# Mutating a minibinder against a head decoration protein

The target is a head decoration protein from Pseudomonadota.

Target sequence: MAYRTFVEPVRAGAFLRSQGPGDISRDNAVLASGAGACPTGTVLGRVMATGKYVPLDPAAATGAEVASAILFRDVDATSSDVPCGVVARLAEVKADLLVWPAGISPEDKAAAIGQLAVNFIILR

Starting binder sequence: HHDDDDDDDDFMRRIIREMRQVIRNAGSEQYPQISDAYRIIKPYFPDDNEEFRELRDEFDEWEREYS

Here is the predicted structure of the unmutated complex.
Amino acid sequence: MAYRTFVEPVRAGAFLRSQGPGDISRDNAVLASGAGACPTGTVLGRVMATGKYVPLDPAAATGAEVASAILFRDVDATSSDVPCGVVARLAEVKADLLVWPAGISPEDKAAAIGQLAVNFIILR
Amino acid sequence: HHDDDDDDDDFMRRIIREMRQVIRNAGSEQYPQISDAYRIIKPYFPDDNEEFRELRDEFDEWEREYS
Repeated sequence: MAYRTFVEPVRAGAFLRSQGPGDISRDNAVLASGAGACPTGTVLGRVMATGKYVPLDPAAATGAEVASAILFRDVDATSSDVPCGVVARLAEVKADLLVWPAGISPEDKAAAIGQLAVNFIILR
Repeated sequence: HHDDDDDDDDFMRRIIREMRQVIRNAGSEQYPQISDAYRIIKPYFPDDNEEFRELRDEFDEWEREYS
């Protein structure tokens, strides 16, 4: 109780409506240093050069501009790389619980939704 | 099973339908994603599951075009 004396955070994976059996939908991954505090449901892109994830950045040219996974639990990667779980495939997710880059255009959001669908991450 | 209609009822069946739809309309750029998903779900279906067999036959034919 004492460590939660204010607003309780959104539960890990609250965005997740359905996933495949076992752990087929999730990967062990790394959220890159400098990503900041990312809540569960953050839409992620993967930096091709390092294989690490960052919050989706539609203006990037590193791979971070391609939506490829969703962060499973709150992670703070402000000062260091942090191991994390991601939903990378074969899932249905609650669109309203996903966390997008501030100010994302409708066009970029639609593109990212299509990119998630290519990995069979379906917004419902 | 959740008791709400089709939304939570049979996720794996919905994925089979989605894969079949994607295979029918796909270009080669989607091959890694489709192939990975198929390989991952395959062990969870008995050989006599009709929907899965239809997916398997379509995937095998489609894969021959790209492998």

All structures and changes in binding described here are computed predictions, not measurements.

Trial 1. The first mutation is Glu18→Ile, in the binder's first helix, where the glutamate only grazes the target's Phe120 and Ile122. The change is predicted to diminish binding, so the starting design remains the reference, the design on which the next mutations are made. The variant cannot be placed reliably on the target, which leaves no contacts to explain the loss. Position 18 may prefer an acidic side chain despite its hydrophobic neighbors.

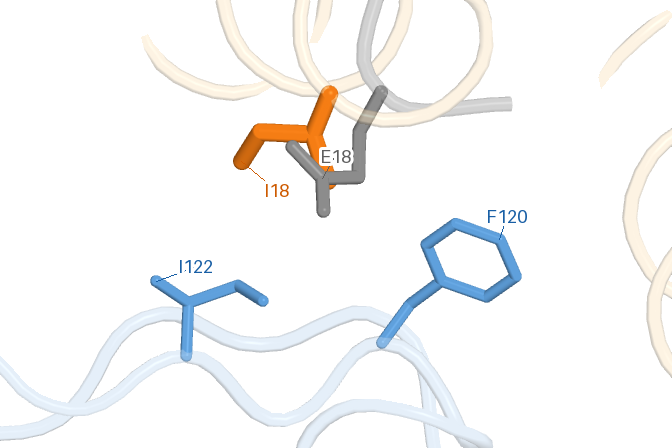
Glu18→Ile beside the target's Phe120 and Ile122, with the old side chain in gray, the new one in orange and target residues in blue. Only one of the repeated predictions is pictured each time, with dashes for its possible hydrogen bonds; the discussion ignores those that don't recur across predictions.

Trial 2. Arg14→Tyr + Gln30→Ser alters the first and second helices. Arg14 forms a salt bridge with the target's Glu92 but also lies near its positively charged Arg124, while Gln30 brushes the target's Val118. The pair is predicted to boost binding and becomes the reference. Tyr14 lightly touches the target's Ile122, and Ser30 has no lasting partner. Elsewhere, binder Asp8 gains a hydrogen bond to the backbone of target Gln19, although binder Val22, Ile40 and Ile41 lose some packing. Relief of the repulsion between the arginines may contribute, but neither mutation is tested alone.

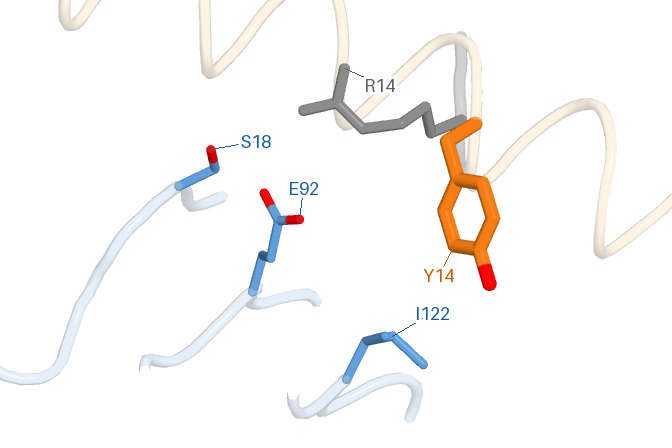
Arg14→Tyr with the target's Ser18, Glu92 and Ile122.

Trial 3. Next comes Glu18→Lys + Gln33→Phe + Ile41→Lys. In the second helix, Gln33 rests against the target's Val118 and Phe120 and hydrogen-bonds to the Val118 backbone. Glu18 makes faint contact with target Phe120, as Ile41 does with target Ile24 and Leu90. The combination is predicted to diminish binding sharply and is dropped. No dependable bound structure emerges. Possible causes include the charge reversal at 18, the inability of a phenyl ring to keep the hydrogen bond, and a new charge beside hydrophobic target residues.

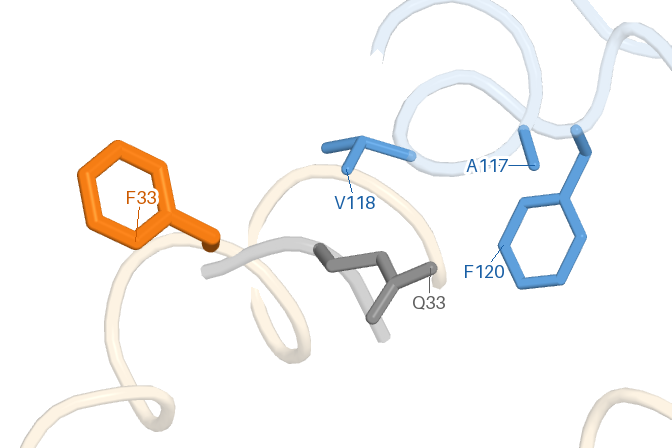
Gln33→Phe, with the variant overlaid on the reference pose, near the target's Ala117, Val118 and Phe120.

Trial 4. Arg17→Pro + Ala37→Ser + Trp62→Tyr places a mutation in each of the three helices. Only Ala37 has a steady partner, the target's Phe120. Together they are predicted to boost binding greatly, and all three enter the reference. Ser37 still lies against Phe120, but the binder shifts on the target. Its Tyr14 now packs and hydrogen-bonds with target Glu92, its Met12 reaches target Leu90, and its Asp8 loses the backbone hydrogen bond. Proline usually bends or breaks a helix, so Pro17 might reposition the first one, though the gain cannot be assigned to any single mutation.

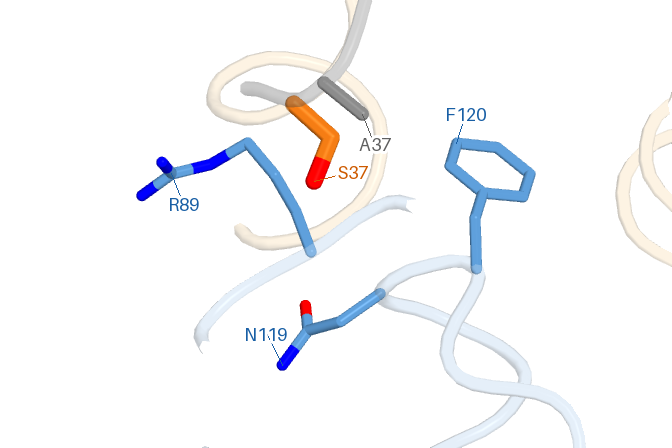
Ala37→Ser, with the old binder overlaid on the new pose, near the target's Arg89, Asn119 and Phe120.

Trial 5. The mutations are Tyr14→Trp + Ile23→Met + Phe59→Asp. Tyr14 hydrogen-bonds to the target's Glu92 and Arg124. Phe59, in the third helix, leans on target Phe120, which Ile23 just reaches from the first. This set is predicted to diminish binding severely, and the reference stands. The variant's placement is uncertain, but tryptophan lacks the tyrosine hydroxyl, and aspartate puts a charge where an aromatic ring met Phe120. Either could be costly.

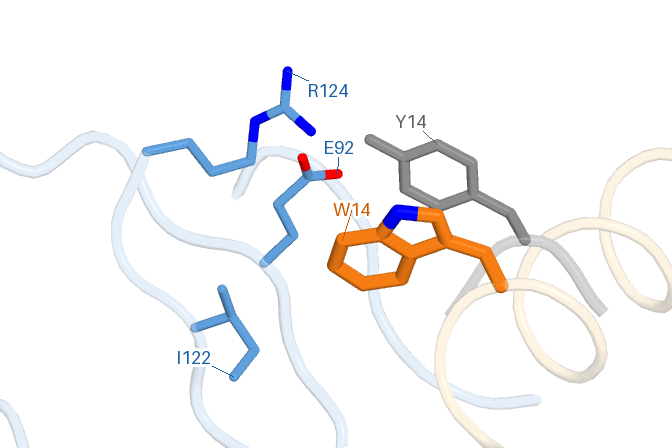
Tyr14→Trp with the target's Glu92, Ile122 and Arg124.

Trial 6. Ile40→Glu replaces a second-helix residue that sits against the target's Ile24 and Arg89. On its own, it is predicted to diminish binding steeply and is not kept. Glu40 retains the Arg89 contact, without a salt bridge, and loses Ile24. Binder Met12 also parts from target Pro21. A nearby arginine makes glutamate look attractive, but the position appears to depend more on hydrophobic contact.

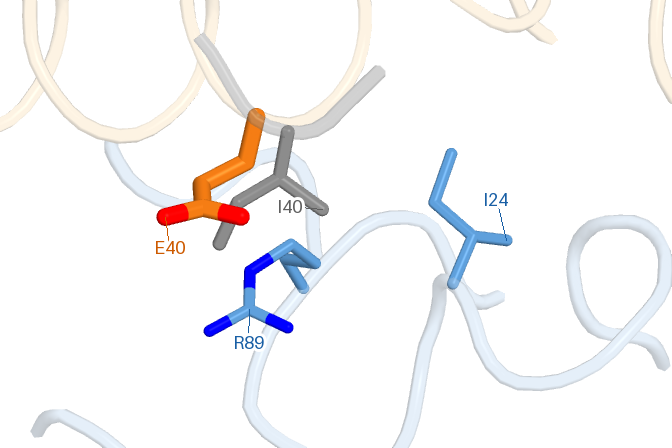
Ile40→Glu with the target's Ile24 and Arg89.

Trial 7. Asp8→His + Ile15→Val + Glu18→Thr runs along the first helix. Asp8 touches the target's Gly20 and Pro21, both Ile15 and Glu18 meet its Ile122, and Glu18 now forms a salt bridge with its Arg124. The trio is predicted to diminish binding by a wide margin and is set aside. In a shifted pose, His8 has no stable contact, Val15 only skims target Leu90, and Thr18 keeps Ile122 but cannot form the salt bridge. Losing that charge pair is a plausible cause, alongside the thinner packing at 8 and 15.

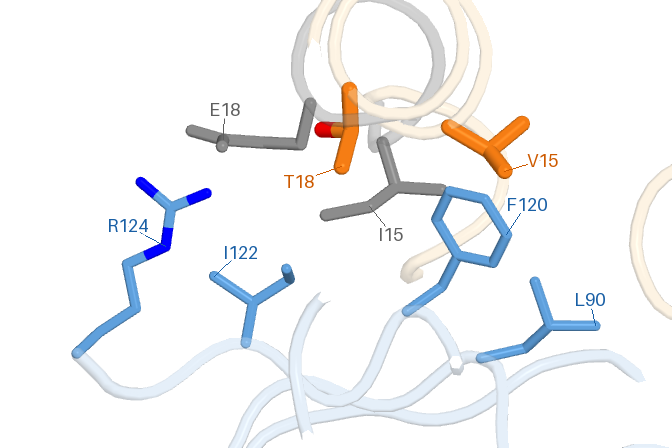
Glu18→Thr + Ile15→Val with the target's Leu90, Phe120, Ile122 and Arg124.

Trial 8. In Met19→Trp + Tyr44→Phe, the first-helix methionine contacts the target's Leu90 and Phe120, and the second-helix tyrosine covers its Pro21 and Ile24. These mutations are predicted to diminish binding greatly, leaving the reference unchanged. There is no trustworthy pose to inspect. Tryptophan may be too bulky and rigid for the methionine's space, though a role for the lost tyrosine hydroxyl cannot be excluded.

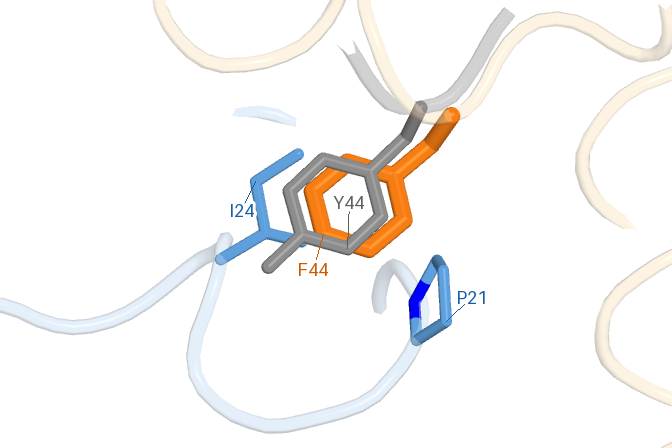
Tyr44→Phe with the target's Pro21 and Ile24.

Trial 9. Gln33→Pro changes a residue that now lies against the target's Val118 and Asn119. The substitution is predicted to diminish binding markedly and is discarded. The binder no longer settles into a clear position on the target. Proline removes both the long polar side chain and the backbone amide hydrogen, so it may cost those contacts and distort this part of the second helix.

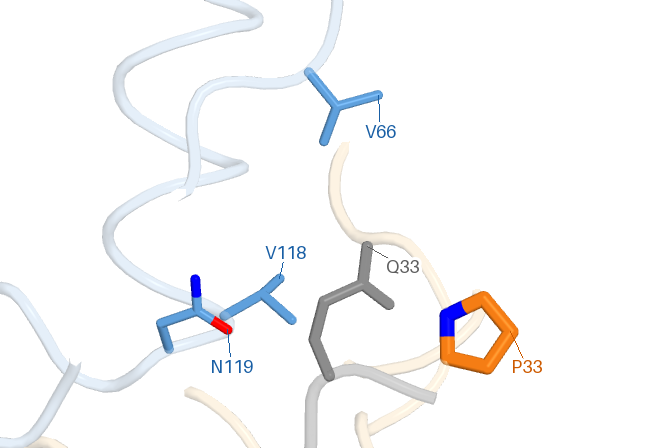
Gln33→Pro, with the variant overlaid on the reference pose, near the target's Val66, Val118 and Asn119.

Trial 10. Phe11→Leu + Tyr14→Pro + Met19→Leu returns to the first helix. Phe11 nestles among the target's Ser18, Gln19, Leu90, Ala91 and Glu92. Tyr14 bonds to target Glu92 and Arg124, and Met19 spans target Leu90 and Phe120. Combined, the changes are predicted to diminish binding heavily, and none is retained. Leu11 and Pro14 make no lasting contact, while Leu19 meets the target's Phe120 and Ile122. Binder Val22 and Phe59 also come away from Phe120. The early part of the helix seems to lose its hold, perhaps through the missing rings, the proline's effect on the backbone, or both.

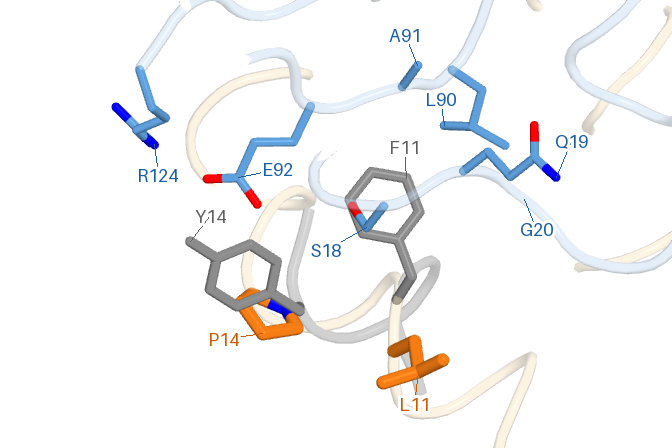
Phe11→Leu + Tyr14→Pro with the target's Ser18, Gln19, Gly20, Leu90, Ala91, Glu92 and Arg124.

Trial 11. Ile23→Asp + Ile34→Glu exchanges two isoleucines for acids. Ile23 is at the fringe of the target's Phe120, and Ile34, in the second helix, presses on its Val118. The exchange is predicted to diminish binding sharply, so the reference holds. The modelled complex is too uncertain to show new contacts. Charged groups are expensive to strip of water, which probably disfavors them beside this nonpolar patch and may also unsettle the binder's fold.

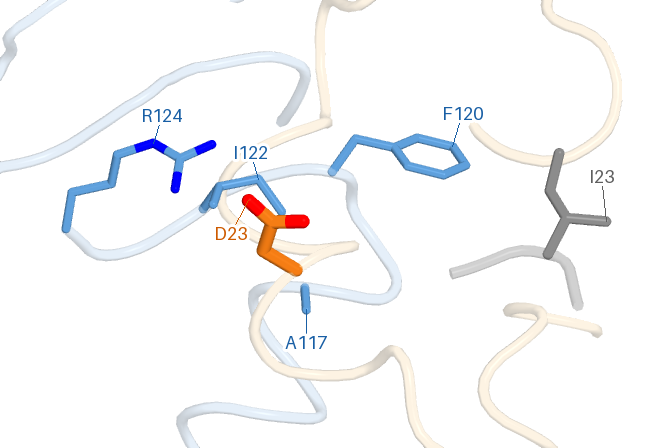
Ile23→Asp, with the variant overlaid on the reference pose, near the target's Ala117, Phe120, Ile122 and Arg124.

Trial 12. This trial combines Phe11→Gln + Gln33→His + Ser37→Leu. Phe11 occupies its site between the target's Ser18–Gln19 and Leu90–Glu92 segments, Gln33 meets target Val118 and Asn119, and Ser37 meets target Phe120. The set is predicted to diminish binding severely and is rejected. With no reliable pose, the cause is open. Glutamine gives up a broad aromatic surface, and leucine may crowd a spot that accommodates alanine or serine.

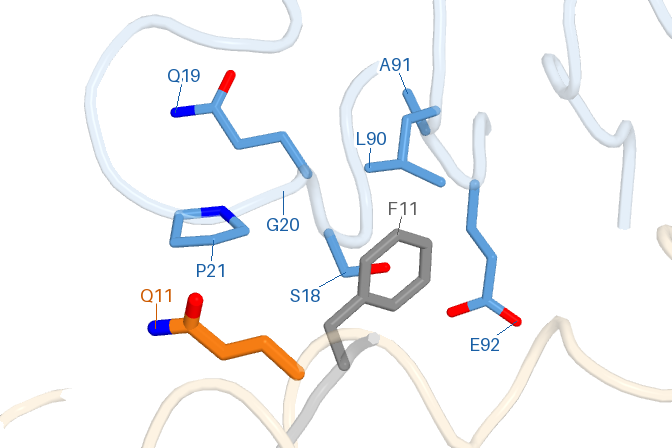
Phe11→Gln with the target's Ser18 to Pro21 and Leu90 to Glu92.

Trial 13. Phe11→Thr + Ile40→Arg replaces the same phenylalanine along with the isoleucine that touches the target's Ile24 and Arg89. This pairing is predicted to diminish binding greatly and is not carried forward. Thr11 hydrogen-bonds to the target's Ser18 and Gln19 backbone but no longer reaches its Leu90, Ala91 or Glu92. Arg40 loses Ile24 and brings a like charge close to Arg89. The new hydrogen bonds apparently fail to offset the lost packing and added repulsion.

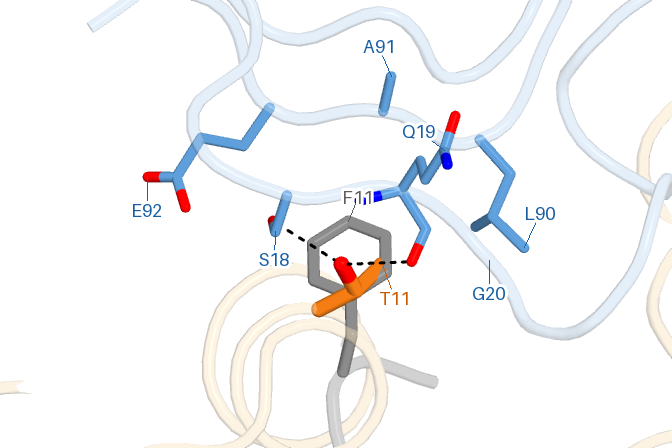
Phe11→Thr with the target's Ser18 to Gly20 and Leu90 to Glu92.

Trial 14. Ser37→Thr + Ile40→Glu changes neighboring turns of the second helix, where Ser37 contacts the target's Phe120 and Ile40 its Ile24 and Arg89. The two are predicted to diminish binding steeply, and the reference stays. Thr37 keeps Phe120, adds packing with target Arg89 and Asn119, and hydrogen-bonds to the latter. Glu40 again loses Ile24. Because Ile40→Glu alone gives a large loss in trial 6, it could account for this one. Threonine does not rescue it, and its own effect is unknown.

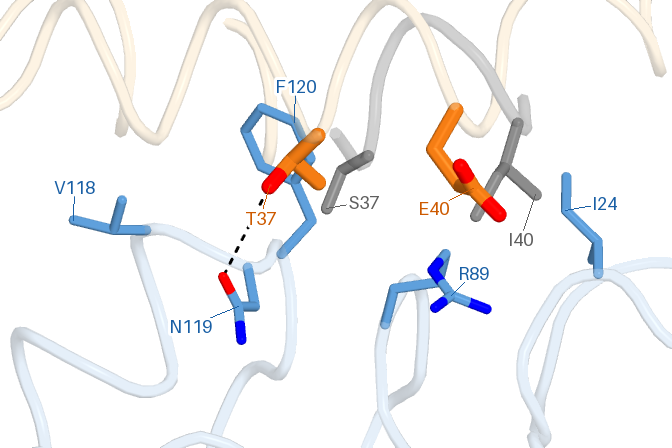
Ser37→Thr + Ile40→Glu with the target's Ile24, Arg89, Val118, Asn119 and Phe120.

Trial 15. Ser30→Val falls early in the second helix, where the serine now rests on the target's Val118. The mutation is predicted to diminish binding by a large amount and is dropped. Val30 still touches Val118, but binder Gln33 loses its contacts with that residue and with target Asn119, and binder Tyr14 loses its bond to target Arg124. The branched side chain may nudge the helix away, so that a seemingly good hydrophobic match costs contacts nearby.

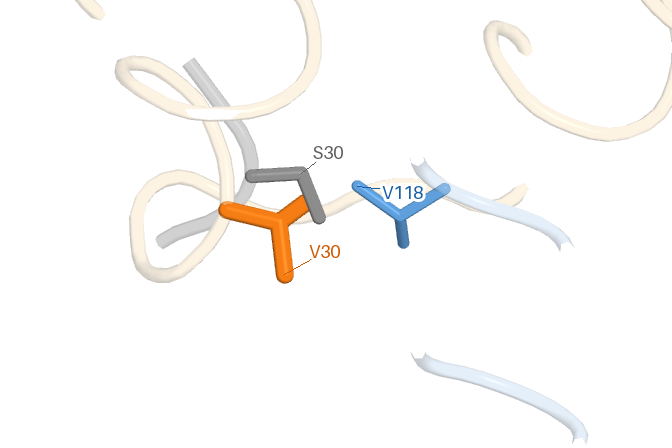
Ser30→Val with the target's Val118.

Trial 16. Glu18→Asp shortens the side chain that lies on the target's Ile122 and pairs with its Arg124. This change is predicted to boost binding and gives the new reference. Asp18 keeps both interactions, despite sitting near the like charge of target Glu92. Binder Ser37 and Ile40 gain contact with target Leu90, and binder Phe11 with target Gly20. In exchange, binder Met12 leaves Leu90 and Tyr14 leaves Glu92. The shorter acid may let the helices settle more snugly while preserving the salt bridge.

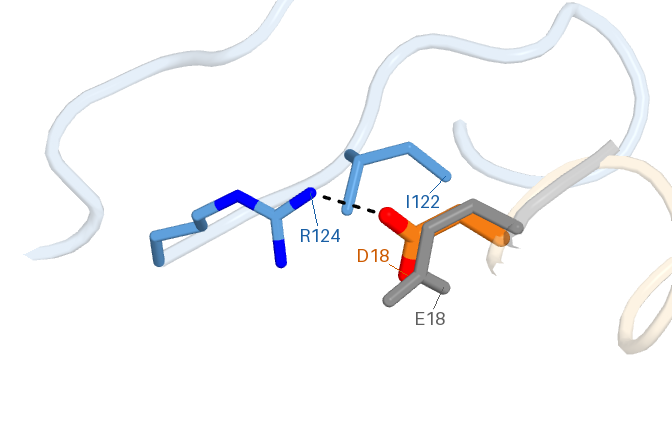
Glu18→Asp with the target's Ile122 and Arg124.

The best design overall is that of trial 16. It carries Arg14→Tyr + Arg17→Pro + Glu18→Asp + Gln30→Ser + Ala37→Ser + Trp62→Tyr, which together are predicted to boost binding greatly over the start, with a confidently modelled interface.

Final binder sequence: HHDDDDDDDDFMRYIIPDMRQVIRNAGSESYPQISDSYRIIKPYFPDDNEEFRELRDEFDEYEREYS

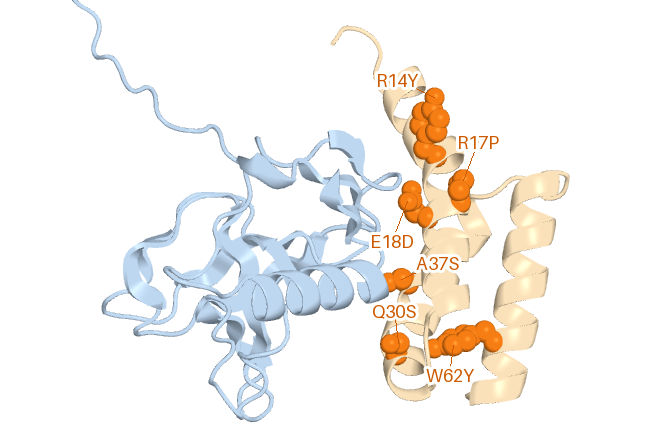
The final complex, with the target in pale blue, the binder in pale orange and side chains that differ from the start as orange spheres.

Against this target, the predictions favor two helices covering a largely hydrophobic surface. On the first helix, binder Phe11 lays an aromatic ring between the target's Ser18–Gly20 and Leu90–Glu92 segments. Every replacement fares poorly, though always in company with other mutations. Binder Met19, Val22, Ile23 and Ile34 surround target Phe120 with nonpolar side chains. Binder Ile40 and Ile41 cover target Ile24 and Leu90, while Met12 and Tyr44 cover target Pro21.

Among the binder's polar positions, the predictions favor an acid at 18, preferably aspartate, facing target Arg124. They also favor serine over valine at 30 and glutamine over proline at 33, both beside target Val118, and are consistent with a small residue at 37. Binder Tyr14, Pro17 and Tyr62 arrive in favorable combinations, but their separate value is untested, and the bond from Tyr14 to target Glu92 appears dispensable. The changes to avoid are charges at the hydrophobic positions, most clearly 40, loss of the acid at 18, and trading broad packing for a few new hydrogen bonds.